Student: The target is a TIGR03668 family PPOX class F420-dependent oxidoreductase from a Chloroflexota bacterium: MGTANLDIAVIDAGLRRRIARVRVGHFATSEGRIPSVVPVCFVLLGETVYQAIDGKPKSVDPAQLRRVKNVRANPNAALLVDHYVEEWRRLWYVLLRGTARIVDAGTEQRRAIIALRKKYSQYRTTVPLPLDALVIAIDVRQLRHWRASSAGRGRARRPGRPA

The starting nanobody, numbered sequentially, is: EVQLVESGGGLVQAGESLRLSCAASGSIIDIASAGWYRQPPGKQREGVAAIFPSGNTIYAESVKGRFAISKANAKNTVYLQMNSLRPEDTAVYYCKVSYEVDDYWGQGTQVTVSS

Structure prediction before any mutation:
Amino acid sequence: MGTANLDIAVIDAGLRRRIARVRVGHFATSEGRIPSVVPVCFVLLGETVYQAIDGKPKSVDPAQLRRVKNVRANPNAALLVDHYVEEWRRLWYVLLRGTARIVDAGTEQRRAIIALRKKYSQYRTTVPLPLDALVIAIDVRQLRHWRASSAGRGRARRPGRPA
Amino acid sequence: EVQLVESGGGLVQAGESLRLSCAASGSIIDIASAGWYRQPPGKQREGVAAIFPSGNTIYAESVKGRFAISKANAKNTVYLQMNSLRPEDTAVYYCKVSYEVDDYWGQGTQVTVSS
Repeated sequence: MGTANLDIAVIDAGLRRRIARVRVGHFATSEGRIPSVVPVCFVLLGETVYQAIDGKPKSVDPAQLRRVKNVRANPNAALLVDHYVEEWRRLWYVLLRGTARIVDAGTEQRRAIIALRKKYSQYRTTVPLPLDALVIAIDVRQLRHWRASSAGRGRARRPGRPA
Repeated sequence: EVQLVESGGGLVQAGESLRLSCAASGSIIDIASAGWYRQPPGKQREGVAAIFPSGNTIYAESVKGRFAISKANAKNTVYLQMNSLRPEDTAVYYCKVSYEVDDYWGQGTQVTVSS
């Protein structure tokens, strides 16, 4: 029965660290009935996931990418973060669902880009991410956390404890 | 270091309204996620409402249509307007602010709704 009935996503400190360690998320969008799933670099700040459209080859306008078109047409989106190893009792995933939006100006854009450049050194070096890059944000409304092992699951954080 | 101060709790009759406030130190409410949680007597803490930097909001089903979360960025404050209060809304209410990779919690304010 995991976290199936969450009206409001709760991302505690342990879950946040687990998500933060993952380098690739699988970003799901749809313009209507046709799904699109692509791997993305991402960062979680607060309750919002950010990715950037970066220094791709000049032949591709960021606004014409499928995921950008899809977000503009349909803001419902998801990010899957998972951990696959051959020791299946160590498997887990987190599915983050929410409202996606384009962030192309302001403090939020800059914060997201700075955080992405911090998490991925390649964005500071081989694939420089400019501070005005187009950003996609997902305001996380719901989540599902599944783990093959239940041993560490469910320790609740109490009010007033540092996360 | 962010500190949160809740206020506005108290004792009210069923059907009445209360407005909770959560004032944050520093100017972070514009760029942070904020929310209200509550812990009813003898029960686990539960989410009530949240507001994102975008201004988007979400609500627990039990309060949808009765409660409204809002923020005043200039005052660095988050509010919870609680209308049509019921005895089951009795709880300690906590403000939470998620900024960057950290979560901050207030110390809580008691709301008691008598029938």

Tutor: Every structure and binding effect here is computed rather than measured.

Student: In the binder's CDR1, I28 has no steady contact, I31 meets target T107 and R111, and S33 hydrogen-bonds to target E47's backbone. True or false: I28L/I31D/S33Y leaves predicted binding about equal.

Tutor: False; it improves, making this the working design. Y33 rests against E47, D31 grazes R111, and L28 makes no steady contact. The larger ring may help, but no swap is isolated.

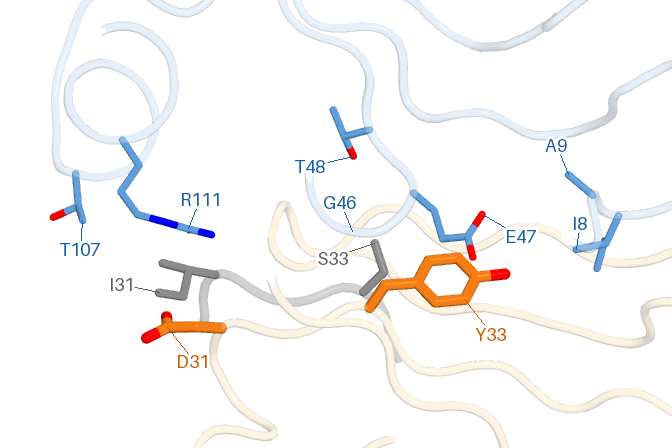
S33Y and I31D near target E47, T107 and R111, with old side chains gray, new ones orange and target residues blue. Throughout, dashed lines are the polar contacts of just the one model drawn; the text follows the consensus of the predictions, so the two can differ.

Student: N56 hydrogen-bonds to target D139, Y59 brushes target I8, and D103 salt-bridges target R16. Is N56R/Y59I/D103W predicted to strengthen or weaken binding?

Tutor: To weaken it. The binder shifts: R56 meets target T99, I59 still brushes I8, and W103 lies against target A13 and R16. That packing may not repay two lost polar bonds.

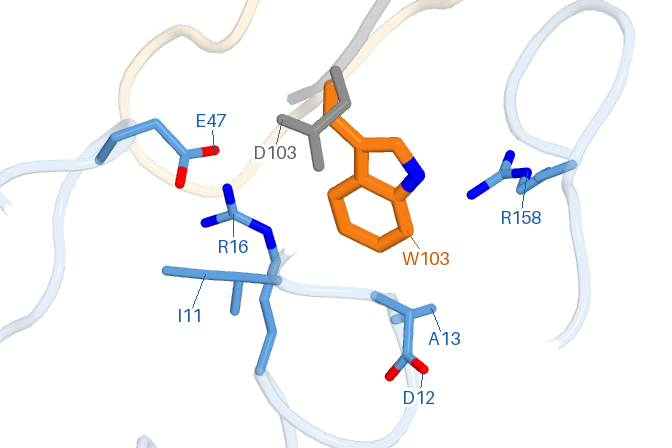
D103W near target A13 and R16.

Student: Y33 touches target E47, and F52, in CDR2, touches target E47 and D139. Does Y33G/F52Y/D103I damage the interface?

Tutor: Yes, predicted binding suffers badly. Y52 adds a hydrogen bond to target V140's backbone, but G33 loses contact and I103 trades the salt bridge for packing. Those losses plausibly outweigh the gain.

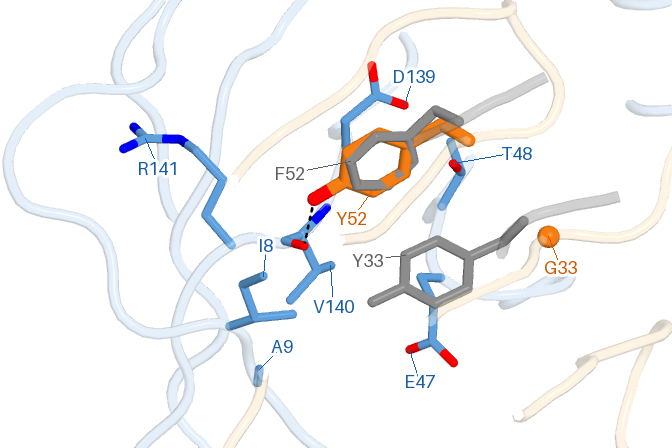
F52Y and Y33G near target E47, D139 and V140.

Student: S98, in CDR3, sits against target G46. What is your estimate for Y33F/F52V/S98F, which also replaces both rings touching E47?

Tutor: Much weaker binding, by this estimate, with no reliable placement on the target. Shrinking 52 or crowding 98 could be responsible.

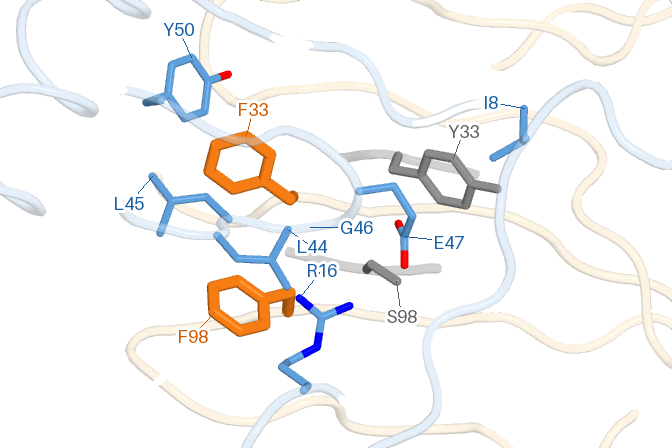
S98F and Y33F near target L45, G46 and E47.

Student: True or false: N56D, changing only the residue bonded to target D139, is predicted to bind less tightly than the working design.

Tutor: True. A hydrogen bond gives way to two neighboring negative charges, which probably repel.

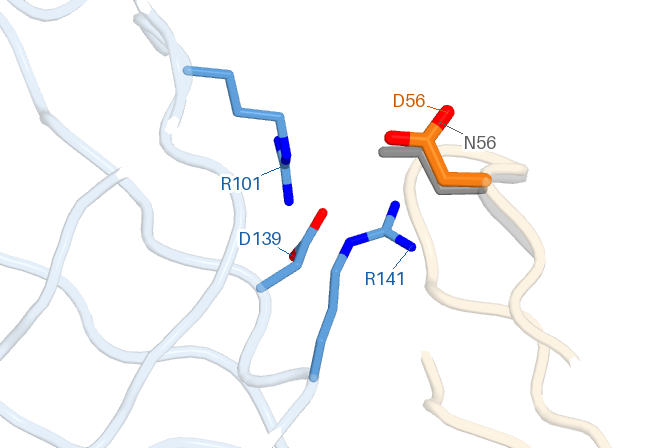
N56D near target D139.

Student: E100's backbone bonds to target R16 and G46. How would you describe the impact of F52G/E100D/D103S, which also alters the ring by D139 and the bridge to R16?

Tutor: Strongly negative, most likely. No trustworthy pose emerges. Losing both ring and salt bridge may be too much, though their shares are unknown.

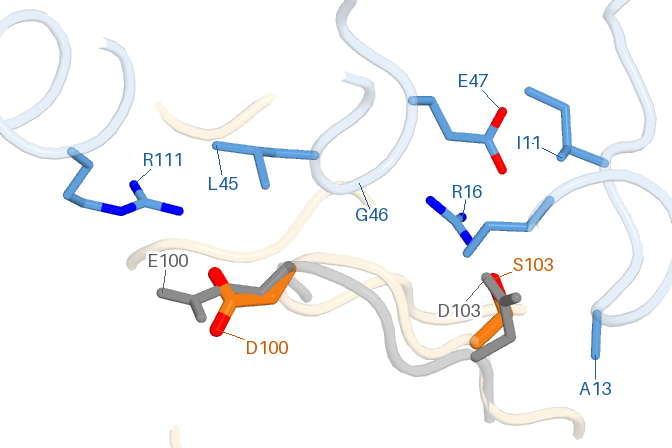
E100D and D103S, laid onto the earlier design's pose, near target R16 and G46.

Student: True or false: F52L alone, at the contact with target E47 and D139, leaves predicted binding about equal.

Tutor: False; it is far worse, with no dependable pose. Leucine is hydrophobic too, so this spot seems to need the broad, flat face of an aromatic ring.

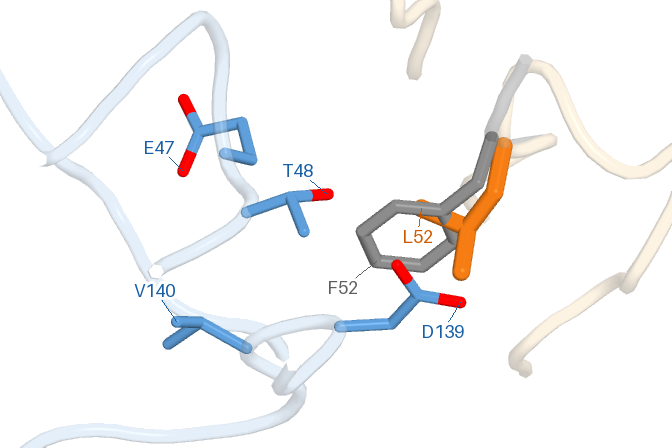
F52L, laid onto the earlier design's pose, near target E47 and D139.

Student: Y99 grazes target R111. Is Y33H/F52L/Y99F, which also changes both rings at E47, predicted to strengthen or weaken binding?

Tutor: To weaken it greatly; the placement is uncertain. F52L did that alone, so we learn little about the other swaps.

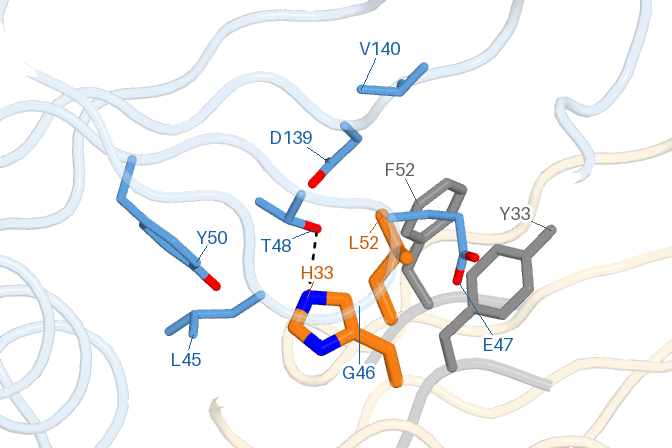
Y33H and F52L near target E47 and D139.

Student: I58 lies against target I8 and R141, and Y59 brushes I8. Does F52L/I58L/Y59R damage the interface?

Tutor: Yes, binding likely suffers severely, again without a settled pose. The other swaps apparently cannot make up for the missing ring.

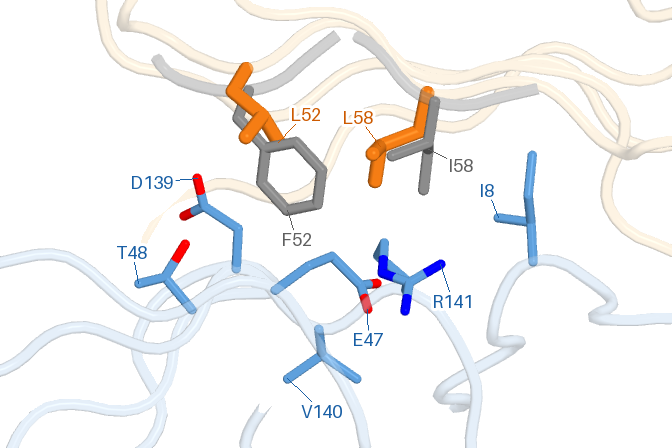
F52L and I58L, laid onto the earlier design's pose, near target I8, D139 and R141.

Student: What is your estimate for I58Y alone, at that contact with I8 and R141?

Tutor: Stronger binding, by this estimate, so it joins the working design. Y58 lies against R141, while binder A50 now meets I8. An aromatic face suits arginine's flat, charged end, which may explain the gain.

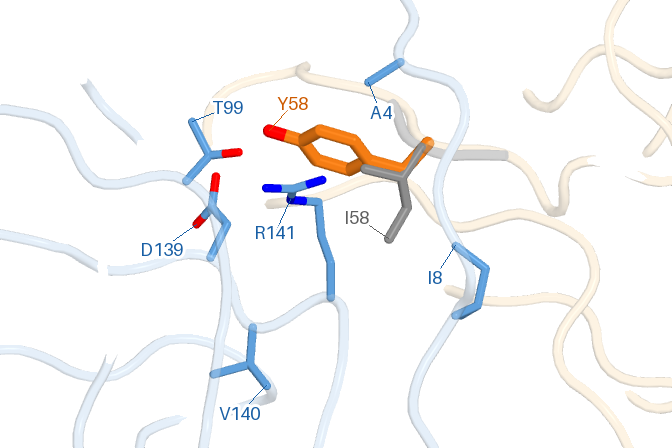
I58Y near target I8 and R141.

Student: I29 has no steady contact, F52 touches target E47 and D139, and S54 touches target R101. True or false: I29F/F52Y/S54G is predicted to bind less tightly.

Tutor: False; it binds more tightly in the model and becomes the working design. Y52 packs against D139 and hydrogen-bonds to target V140's backbone. G54 skims target E108, and F29 makes no steady contact. Binder P53's backbone now bonds to R101, and binder W105 meets target V10. Keeping the ring while adding a hydroxyl may help, but the three swaps share the credit.

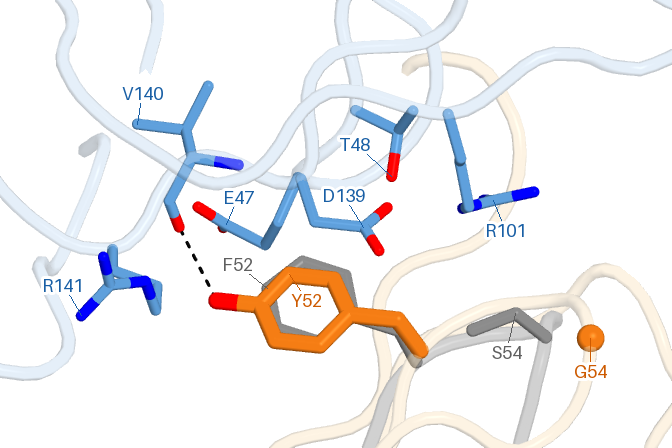
F52Y and S54G near target R101, D139 and V140.

Student: V101, in the binder's CDR3, just reaches target R16. How would you describe the impact of V101F?

Tutor: Negative, most likely. F101 gains contact with target L45, so the contacts don't explain the decline.

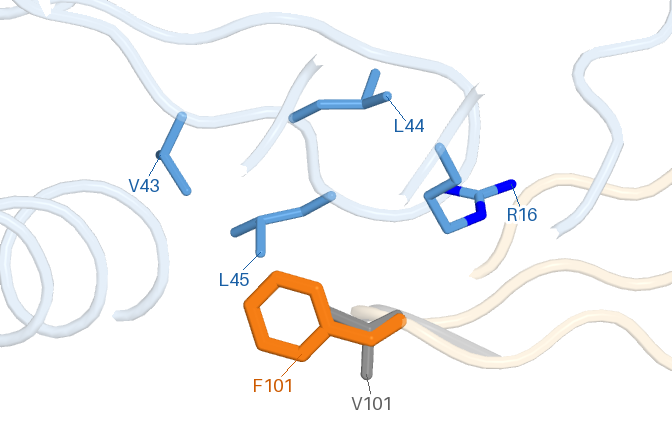
V101F near target R16 and L45.

Student: Y33 touches target E47, Y52 holds target D139 and V140, and P53 meets target R101 and E108. True or false: Y33N/Y52T/P53A leaves predicted binding about equal.

Tutor: False; it falls sharply, with no credible pose. That fits the need for a ring at 52, though the other swaps may contribute.

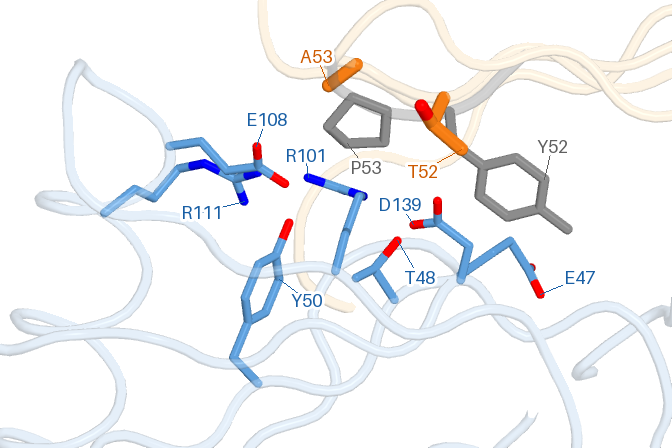
Y52T and P53A, laid onto the earlier design's pose, near target R101, E108 and D139.

Student: In the working design, Y58 touches target R141 and hydrogen-bonds to target T99. Is Y33L/P53I/Y58W, which also changes the contacts with E47 and E108, predicted to strengthen or weaken binding?

Tutor: To weaken it greatly, with no convincing placement. Y52 remains, so that ring is evidently insufficient by itself. Losing the ring at 33, freeing the backbone at 53 or enlarging 58 could each matter.

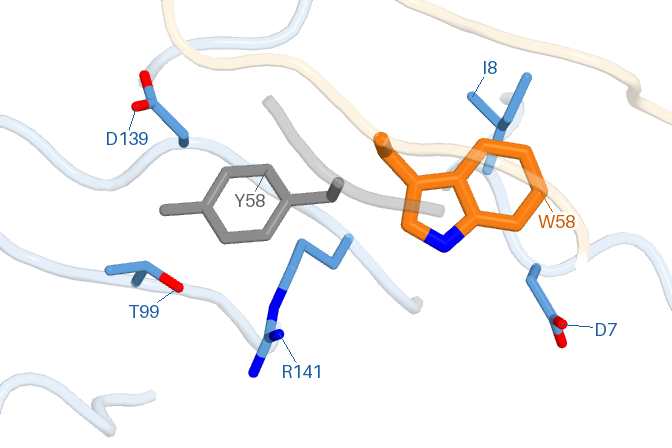
Y58W near target T99 and R141.

Student: D31 now salt-bridges target R111 and hydrogen-bonds to target T107. Does D31Y/Y58Q/S98Y, which also alters the contacts with T99 and G46, damage the interface?

Tutor: Yes, predicted binding suffers badly. Y31 keeps only packing, and Q58 keeps R141 but loses T99. Y98 touches more of the target, yet binder E100's backbone bond to G46 disappears, as do framework contacts with target A9 and V10. Extra bulk seems a poor exchange for those interactions.

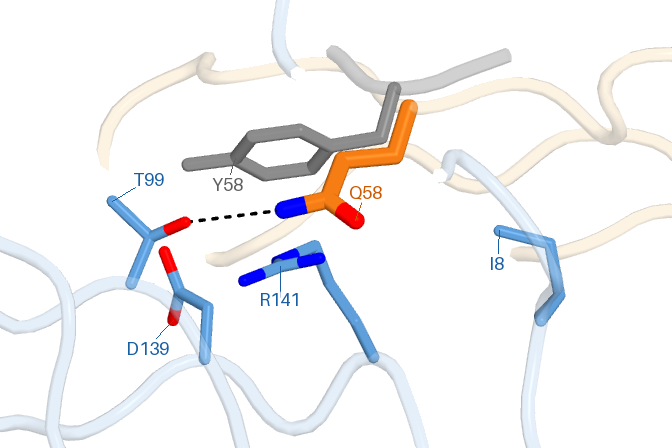
Y58Q near target T99 and R141.

Student: With D31 paired to target R111, S98 against target G46 and V101 skimming target R16, what is your estimate for D31R/S98N/V101Q?

Tutor: Much weaker binding, by this estimate. N98 and Q101 bond to the backbones of target G46 and L44, but R31 puts a positive charge beside R111. Replacing attraction with repulsion is the likeliest cause, though it isn't isolated.

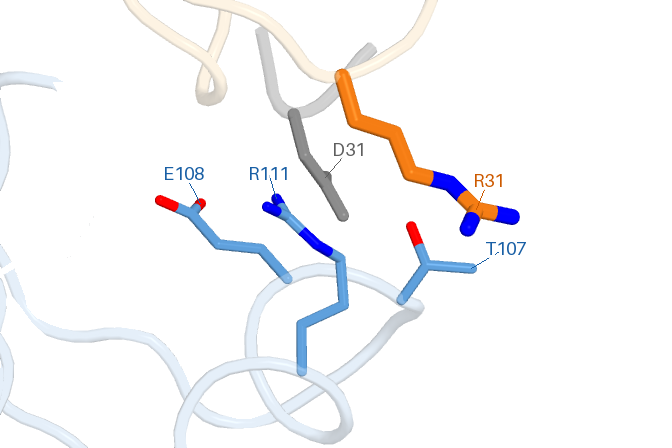
D31R near target T107 and R111.

Student: Which design comes out best overall?

Tutor: The one carrying I28L/I29F/I31D/S33Y/F52Y/S54G/I58Y. It has a confidently modelled interface and far better predicted binding than the start: EVQLVESGGGLVQAGESLRLSCAASGSLFDDAYAGWYRQPPGKQREGVAAIYPGGNTYYAESVKGRFAISKANAKNTVYLQMNSLRPEDTAVYYCKVSYEVDDYWGQGTQVTVSS

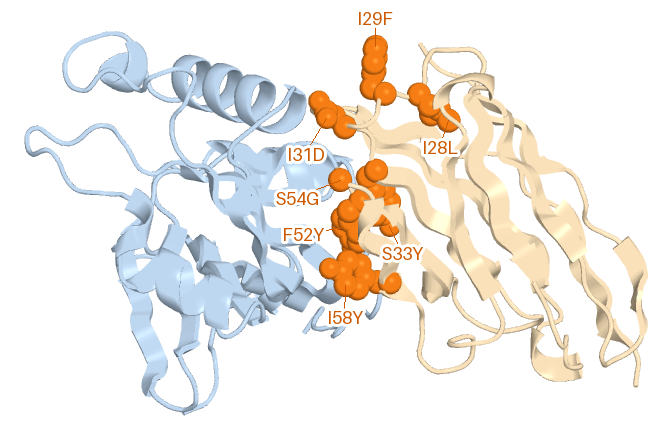
The final complex, with the target pale blue, the binder pale orange and side chains differing from the start as orange spheres.

Student: So what does this target want from a binder?

Tutor: The predictions favor an aromatic ring at binder position 52, beside target D139, with tyrosine also bonding to V140's backbone. They favor tyrosine at 58, against target R141 and T99, and less certainly at 33, against target E47; that position only ever changed alongside others.

Complementary charges surround those rings: binder D31 pairs with target R111, K96 with E47, and D103 with R16. Binder S98 stays small beside target G46, where E100 makes a backbone bond, while framework Y37 and W105 cover target V10.

The predictions argue against a nonaromatic residue at 52, an acid at 56 and phenylalanine at 101. On evidence from combined swaps, they also discourage a positive charge at 31, a large ring at 98, and trading salt bridges for bulk.